The target is a flavodoxin domain-containing protein from Bacillota, possibly a single domain of it.

Target sequence: MEMAVQYYSKSGNTKKLANAIAKEVGCRALTIDEELEGKVDLLFLGASVYWNGIDKKVKDYIKSLNPLRVKRVAIFSTSAMAERAFPEIKKLLMEKGITVEERNYYCRGQFTAMHRGRPNEDDLKQAEEFAKTFLEEGRN

Starting binder sequence: PSPETRRRQRELAERAFAILDETDDPHELNKRITALFNEFPDLSEADKMKVMMPLFFKYPEKMAALEALYH

The two are predicted to dock like this:
């Protein structure tokens, strides 16, 4: 199974999750501006999600994905409040003919006085555990 | 929540709306909103989040710009 990790991050918080996942799967986390190599069976995609939607750059990237090159996507993100954007992400991927993994990882990140210091070490450990669930599947 | 908690939430909300009305710069919004919410240590994080939700509905663009500082 070929796995890859890509992300978009303005302040570096989504990047922290991406690096934790990439370490666990044994690859380098790439930005969405970096090119994937070859065919990818599972892409971990780190998205910037807002209360009412997703960042335009992430939306445009999803619309550019080739279902012959990327078979399945698992989403991870930080969010200030709730992952209200996930249905939109799922719809965009399904319109491209890409399978959306039902397992995802949302970490609450710092927002004003809320969730100070997050993502923290426990949040990164949870991102690693999230990635491990897909590695266990590959062994079976 | 208790009547006192609801009174404090209303006070926090009124002051937060005033800041959002008068402030456009996301960095200044971040500073003022953070300082304001820190004045209410008596409110739980959940009670503070209930105050925050209406701000997203009324000021969607300003709140999105504020969120962008944290992604």
């Amino acid at each position: 199974m070929e796995m890859a990790v890509q992300y978009y991050s303005k302040s570096g918080n989504t990047k922290k999750l991406a690096n934790a996942i990439a370490k666990e799967v044994g690859c380098r986390a790439l930005t969405i501006d970096e090119e994937l190599e070859g065919k990818v069976d599972l892409l971990f995609l780190g998205a910037s999600v807002y209360w009412n939607g997703i960042d335009k750059k992430v939306k445009d990237y999803i619309k550019s994905l080739n279902p012959l090159r990327v078979k399945r996507v698992a989403i991870f993100s930080t969010s200030a409040m709730a992952e209200r954007a996930f249905p939109e992400i799922k719809k965009l991927l399904m319109e491209k003919g890409i399978t959306v993994e039902e397992r995802n990882y949302y970490c609450r990140g710092q927002f004003t006085a809320m969730h100070r210091g997050r993502p923290n070490e426990d949040d990164l450990k949870q991102a690693e555990e999230f990635a491990k669930t897909f590695l266990e599947e590959g062994r079976n | 929540p208790s009547p006192e908690t609801r009174r404090r939430q209303r006070e926090l909300a009124e002051r937060a709306f005033a800041i959002l009305d008068e402030t456009d710069d996301p960095h200044e919004l971040n500073k003022r909103i953070t300082a304001l919410f820190n004045e209410f240590p008596d409110l739980s994080e959940a009670d503070k989040m209930k105050v925050m939700m209406p701000l997203f509905f009324k000021y969607p663009e300003k709140m999105a710009a504020l969120e962008a500082l944290y992604h």

Every structure and every effect on binding described here is predicted by computation, not measured.

## Step 1: Thr34Tyr/Glu45Arg

The starting design is the first baseline. Its Thr34, in helix 2, rests against the target's Thr112 and Ala113, while Glu45, in helix 3, hydrogen-bonds to the backbone of target His115. The double mutant ranks far worse and is dropped. It cannot be placed reliably on the target, so any explanation is tentative: tyrosine may be too bulky, and arginine puts positive charge near the target's Arg116.

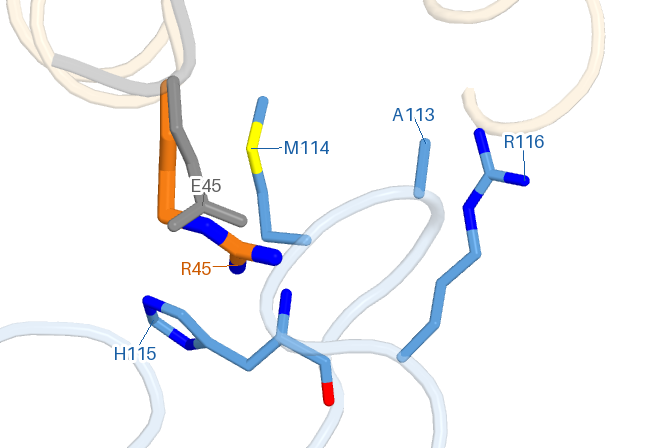
Glu45Arg, laid onto the baseline's pose near target Met114, His115 and Arg116, with the old side chain gray, the new one orange and the target blue. Only one of the repeated predictions is pictured each time, with dashes for its possible hydrogen bonds; the text follows the consensus of the predictions, so the two can differ.

## Step 2: Ala68Glu/Leu69Arg

In the binder's helix 4, Ala68 lies against target Tyr50, and Leu69 only grazes target Ser11. With both made charged, the design ranks lower and the baseline stands. The binding geometry becomes uncertain. Long, charged side chains may be awkward so close to the spot where the binder's C-terminus docks.

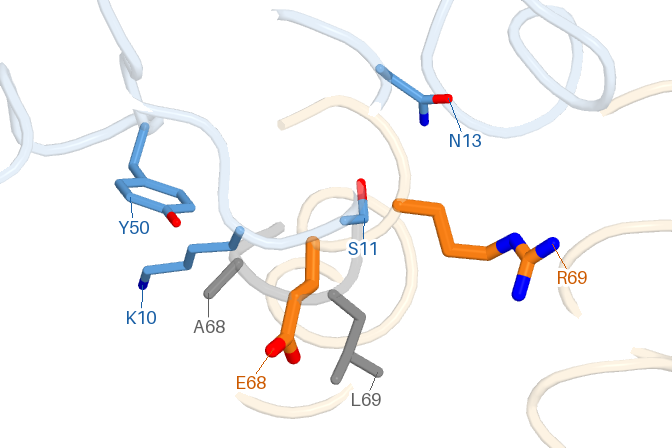
Ala68Glu/Leu69Arg with target Lys10, Ser11, Asn13 and Tyr50.

## Step 3: Glu45Trp/Met53Glu/Ala68Leu

Binder Glu45 bonds to the target's His115 backbone, Met53 leans on target Trp51, and Ala68 meets target Tyr50. These mutations are predicted to diminish binding sharply and are not kept. No dependable arrangement emerges. Plausible costs include losing the carboxylate at 45 and pressing a new one against the indole ring of Trp51.

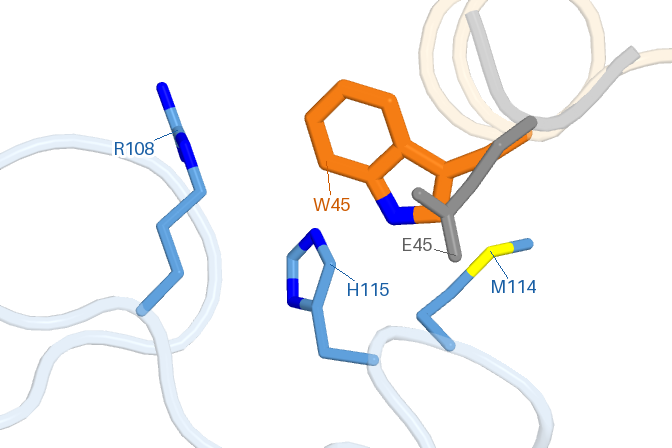
Glu45Trp, overlaid on the baseline's pose, with target Arg108, Met114 and His115.

## Step 4: Phe37Val/Met53Asn/Glu67Met

The binder's Phe37 touches target Met114, and its Met53 touches target Trp51. Glu67 lies among the target's Tyr50, Trp51 and Phe111 and hydrogen-bonds to the Trp51 backbone. The variant ranks much lower and is set aside. Its position on the target is unresolved, but methionine cannot replace glutamate's hydrogen bond, and the other mutations both remove nonpolar surface.

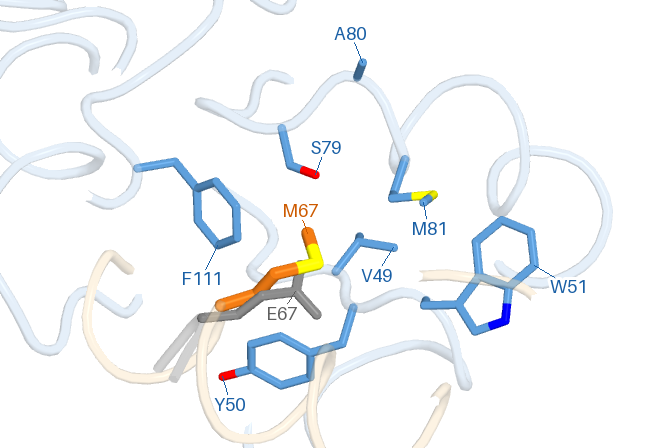
Glu67Met among target Tyr50, Trp51, Met81 and Phe111.

## Step 5: Phe57Leu/Leu69Val/His71Tyr

Binder Phe57 contacts target Trp51, and Leu69 skims target Ser11. His71, the last residue, sits against the target's Ser48 and Tyr50 and hydrogen-bonds to Val49 and Thr78, while its backbone bonds to the loop from Ser9 to Ser11. The result ranks far worse, leaving the baseline in place. Without a trustworthy model of the complex, the cause is open. Tyrosine may be too long for the terminal site, or β-branched valine may unsettle helix 4.

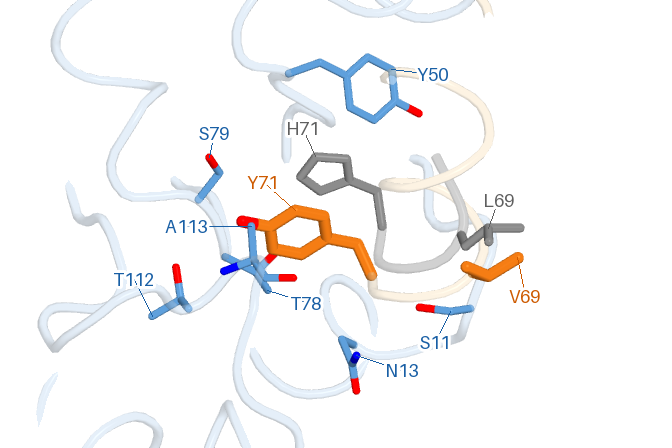
His71Tyr and Leu69Val with target Ser11, Asn13, Tyr50, Thr78 and Ser79.

## Step 6: Glu45Val/Glu67Ile

Both binder glutamates hydrogen-bond to the target's backbone, Glu45 at His115 and Glu67 at Trp51. Replacing them is predicted to diminish binding greatly, and the pair is discarded. The docking is too uncertain to read, though neither branched hydrocarbon can accept a hydrogen bond. Polar anchors of this kind may help hold a largely nonpolar interface in register.

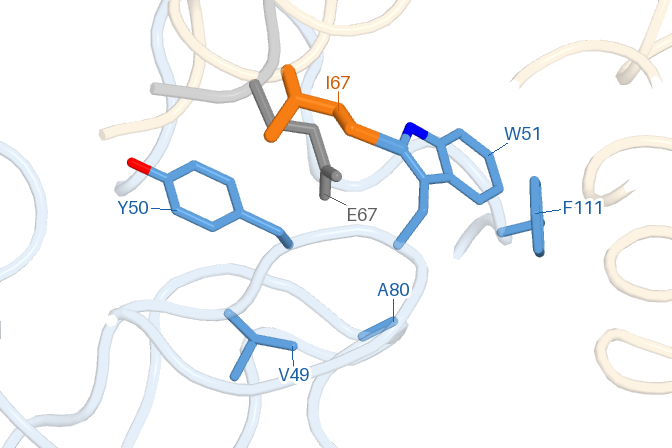
Glu67Ile beside target Tyr50, Trp51 and Phe111.

## Step 7: Phe56Leu/Tyr70Lys

The binder's Phe56 nestles among target Trp51, Met81 and Phe111. Tyr70 lies along target Gln110, Phe111 and Thr112, bonding to the Thr112 backbone and, through its own backbone, to Ser11 and Asn13. This variant ranks far below the baseline and goes no further. It finds no well-defined placement, probably because it gives up two aromatic rings that both border Phe111.

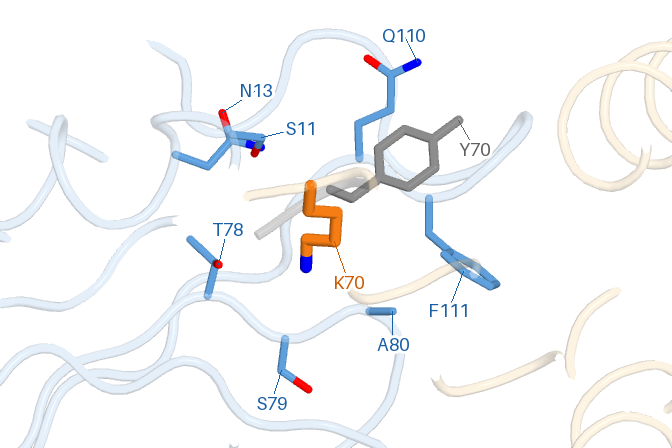
Tyr70Lys, superimposed on the baseline's pose, with target Ser11, Asn13, Gln110 and Phe111.

## Step 8: Met53Ile/His71Phe

Binder Met53 touches target Trp51, and His71 occupies the site beside target Ser48 and Tyr50, with side-chain hydrogen bonds to Val49 and Thr78. The pair ranks far higher and becomes the baseline.

Ile53 keeps the Trp51 contact. Phe71 forgoes histidine's side-chain bonds but now also touches the target's Asn13, Thr78, Ser79, Ala80, Gly109 and Phe111, while its backbone bonds to Ser9, Lys10, Ser11, Ser48 and Tyr50. Binder Met52 gains target Met81, and Ala68 leaves Tyr50. Better filling of the terminal pocket is the likely reason, although Ile53 may share the credit.

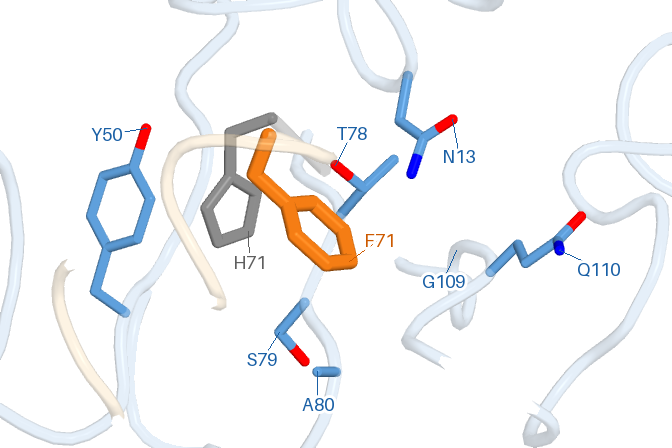
His71Phe amid target Asn13, Tyr50, Thr78, Ser79, Ala80 and Gly109.

## Step 9: Phe57Ala/Phe71Gln

The binder's Phe57 lies against target Trp51, and Phe71 fills the terminal pocket. Exchanging both rings is predicted to diminish binding severely, so the baseline is retained. Ala57 no longer reaches the target. Gln71 keeps backbone hydrogen bonds and stays beside target Ser48 and Tyr50, but loses the wall formed by Thr78, Ser79 and Ala80. Binder Met49, Met52 and Phe56 all part from target Met81, suggesting that helix 3 loosens as well.

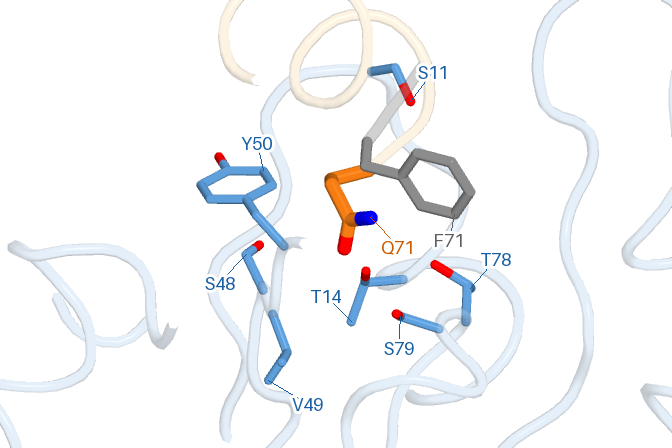
Phe71Gln with target Ser11, Thr14, Ser48, Tyr50 and Thr78.

## Step 10: Met49Lys/Leu69Lys

Binder Met49 contacts the target's Met81 and Met114, while Leu69 bonds to target Ser11 through its backbone. With lysine at both, the design ranks much worse and is rejected. No clear binding mode is found. A backbone bond does not require a particular side chain, so the likelier problem is the charge introduced between the target's methionines.

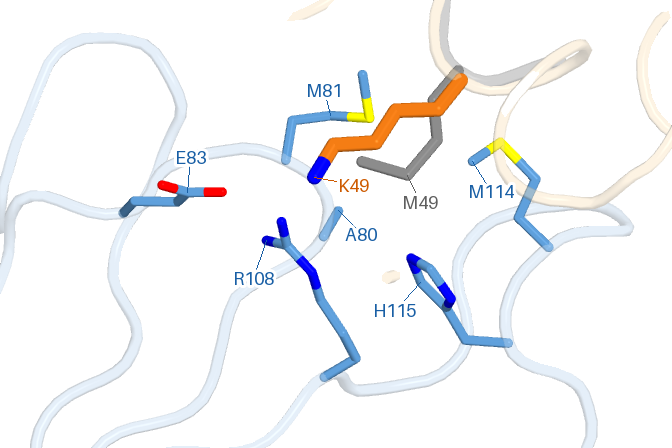
Met49Lys, laid over the baseline's pose, with target Met81, Arg108 and Met114.

## Step 11: Asn38Asp/Lys48Trp/Phe57Lys

In the current baseline, Asn38 only brushes target Ala113 and Arg116, Lys48 makes no persistent contact, and Phe57 rests on target Trp51. Together the mutations are predicted to boost binding, and all are carried forward.

Asp38 forms a salt bridge with Arg116, and Trp48 covers target Ala113 and Met114. Lys57 still meets Trp51, presumably through its long hydrocarbon stem, while binder Phe71 loses touch with target Phe111. The charge pairing and added nonpolar contact could each help, but their shares cannot be separated.

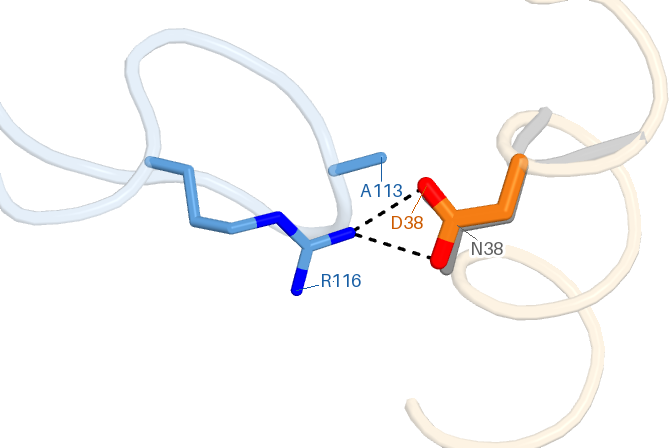
Asn38Asp with target Ala113 and Arg116.

## Step 12: Ala13Leu/Ala18Gln

Both alanines belong to the binder's helix 1, and neither maintains contact with the target. The variant ranks better and takes over as the baseline. The new side chains also stay clear of the target, and the only contact gained is between binder Phe71 and target Gln110. The contacts do not really explain the gain, which may come indirectly from the binder's own fold.

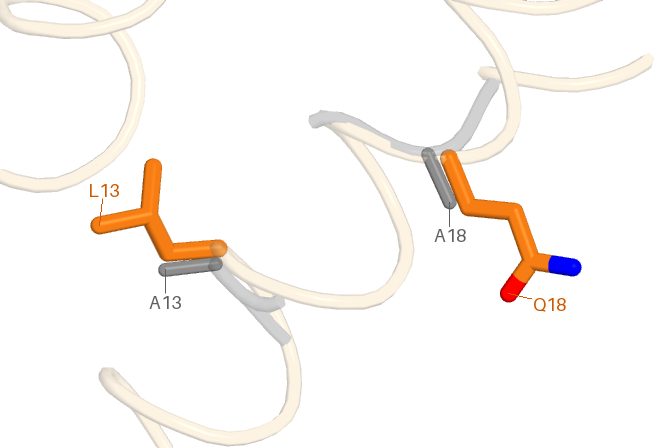
Ala13Leu/Ala18Gln, with no target residue near enough to draw.

## Step 13: Phe37Met/Phe56Gln/Leu69Asn

Binder Phe37 now just skims target Ala113, Phe56 sits among target Trp51, Met81 and Phe111, and the Leu69 backbone bonds to target Ser11. This combination ranks far lower and is abandoned. Where it would sit is unclear. A polar amide in the nonpolar cluster around position 56 is a natural suspect, though asparagine at 69 could also weaken the helix.

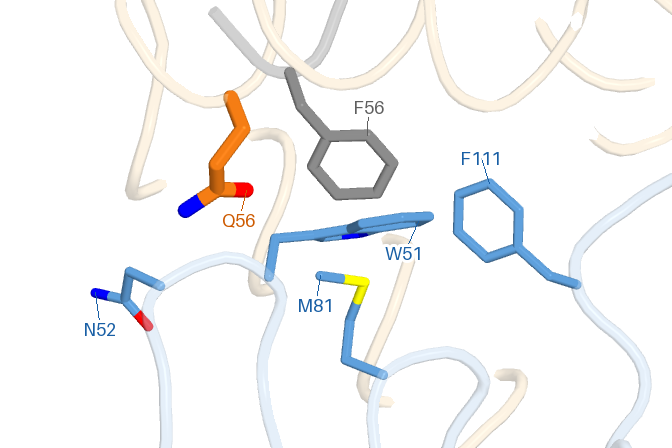
Phe56Gln with target Trp51, Met81 and Phe111.

## Step 14: Glu45Gln/Phe56Leu/Phe71Val

The binder's Glu45 touches and hydrogen-bonds to target His115, Phe56 spans the nonpolar cluster, and Phe71 occupies the terminal pocket. The mutations are predicted to diminish binding substantially, and none is adopted. Gln45 preserves a bond to His115, but Leu56 reaches only target Phe111, and Val71 rests only against target Lys10 and Ser48. The smaller side chains appear to leave both sites underfilled.

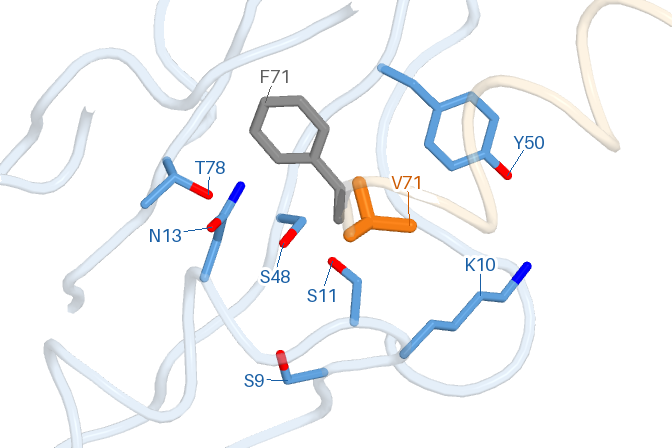
Phe71Val near target Lys10, Ser11, Ser48, Tyr50 and Thr78.

## Step 15: Thr34Ser/Asp38Tyr

Binder Thr34 touches target Thr112 and Ala113, and Asp38 pairs with target Arg116. The variant ranks about level with the baseline, which is kept. Ser34 retains only Thr112, while Tyr38 trades the salt bridge for contact with Ala113 and Arg116. The ring may make up for what is lost, which suggests that this edge of the interface allows more than one solution.

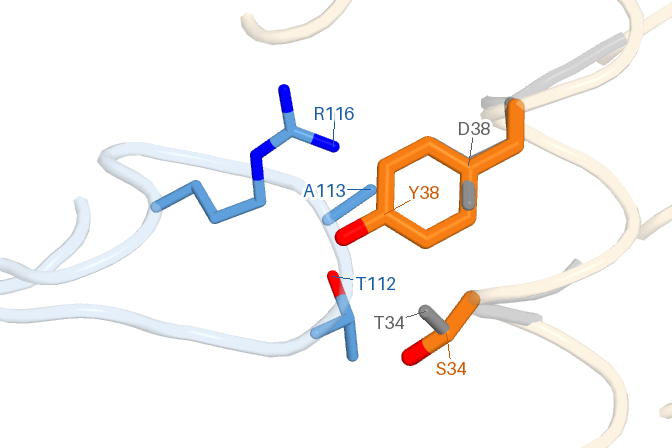
Thr34Ser/Asp38Tyr with target Thr112, Ala113 and Arg116.

## Step 16: Asn30Gln/Phe56Trp

The binder's Asn30 has a marginal contact with target Thr112, and Phe56 bridges target Trp51, Met81 and Phe111. Enlarging both yields a design that ranks far worse and is not retained. Gln30 sits clear of the target, and Trp56 keeps only Trp51. Binder Thr34 loses its target contacts, and Glu45 swaps its His115 bond for a salt bridge with target Arg108. The larger ring seems to shift the binder rather than fit the cluster.

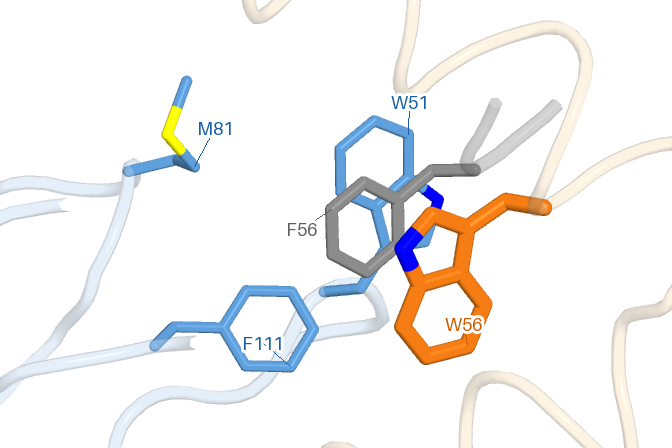
Phe56Trp with target Trp51, Met81 and Phe111.

## Step 17: Ile53Met/Phe71Ile

Binder Ile53 contacts target Trp51, while Phe71 reaches across the pocket from target Tyr50 to Gly109. The pair ranks much lower, so the baseline is unchanged. Met53 still touches Trp51, though binder Lys57 no longer does. Ile71 rests against only target Ser48 and Tyr50, and binder Tyr70 loses its backbone-to-backbone bond with target Asn13. As with valine, a branched hydrocarbon seems a poor substitute for the flat ring, although the reversion at 53 may contribute.

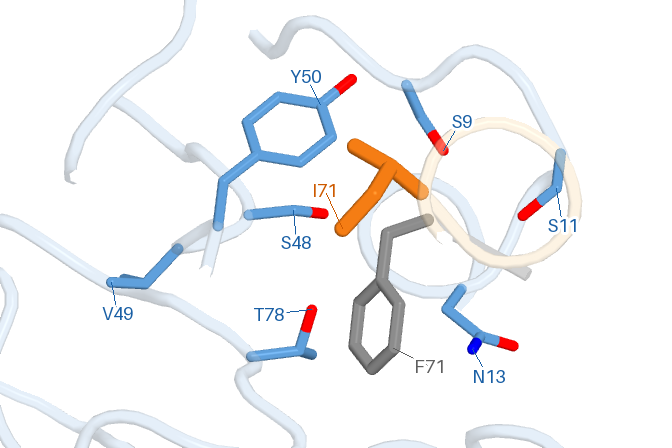
Phe71Ile with target Asn13, Ser48, Tyr50 and Thr78.

## What the target asks of a binder

The best design is that of step 12, carrying Ala13Leu/Ala18Gln/Asn38Asp/Lys48Trp/Met53Ile/Phe57Lys/His71Phe. It ranks far above the start, and its interface is predicted with confidence.

Final binder sequence: PSPETRRRQRELLERAFQILDETDDPHELNKRITALFDEFPDLSEADWMKVMIPLFKKYPEKMAALEALYF

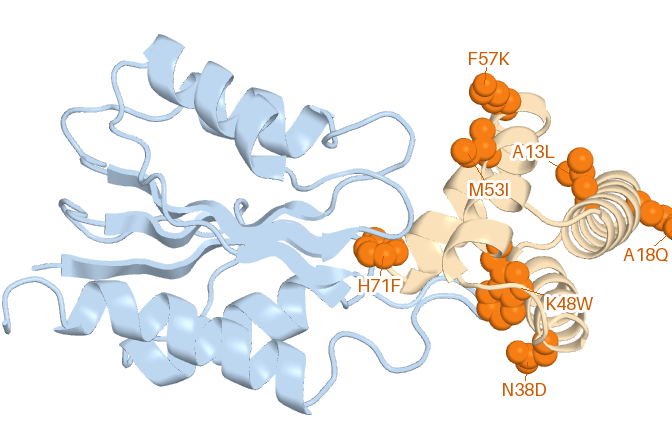
The final complex, with the target pale blue, the binder pale orange and side chains that differ from the start as orange spheres.

Since mutations were always combined, preferences at single positions are inferences. The predictions favor a C-terminal phenylalanine at binder position 71, its ring filling the pocket lined by target Tyr50, Thr78, Ser79 and Ala80, and its backbone bonded to the loop from Ser9 to Ser11. Beside it, they favor Tyr70 along target Gln110 to Thr112.

The target's Trp51, Met81, Phe111 and Met114 call for a close-fitting nonpolar surface, supplied by binder Phe56, Met49, Met52 and Ile53, with Trp48, Met63 and Leu66 alongside. Around it, the predictions favor hydrogen-bonding glutamates at 45 and 67, facing target His115 and the Trp51 backbone. The rim is more flexible: binder position 38 can meet target Arg116 with aspartate or tyrosine, and lysine serves at 57.

The changes to avoid are those seen only in lower-ranking designs: charged or polar residues at binder positions 49, 53 and 56, a smaller or larger side chain at 56, hydrophobic replacements for either glutamate, lysine at 70, and glutamine, valine, isoleucine or tyrosine at 71.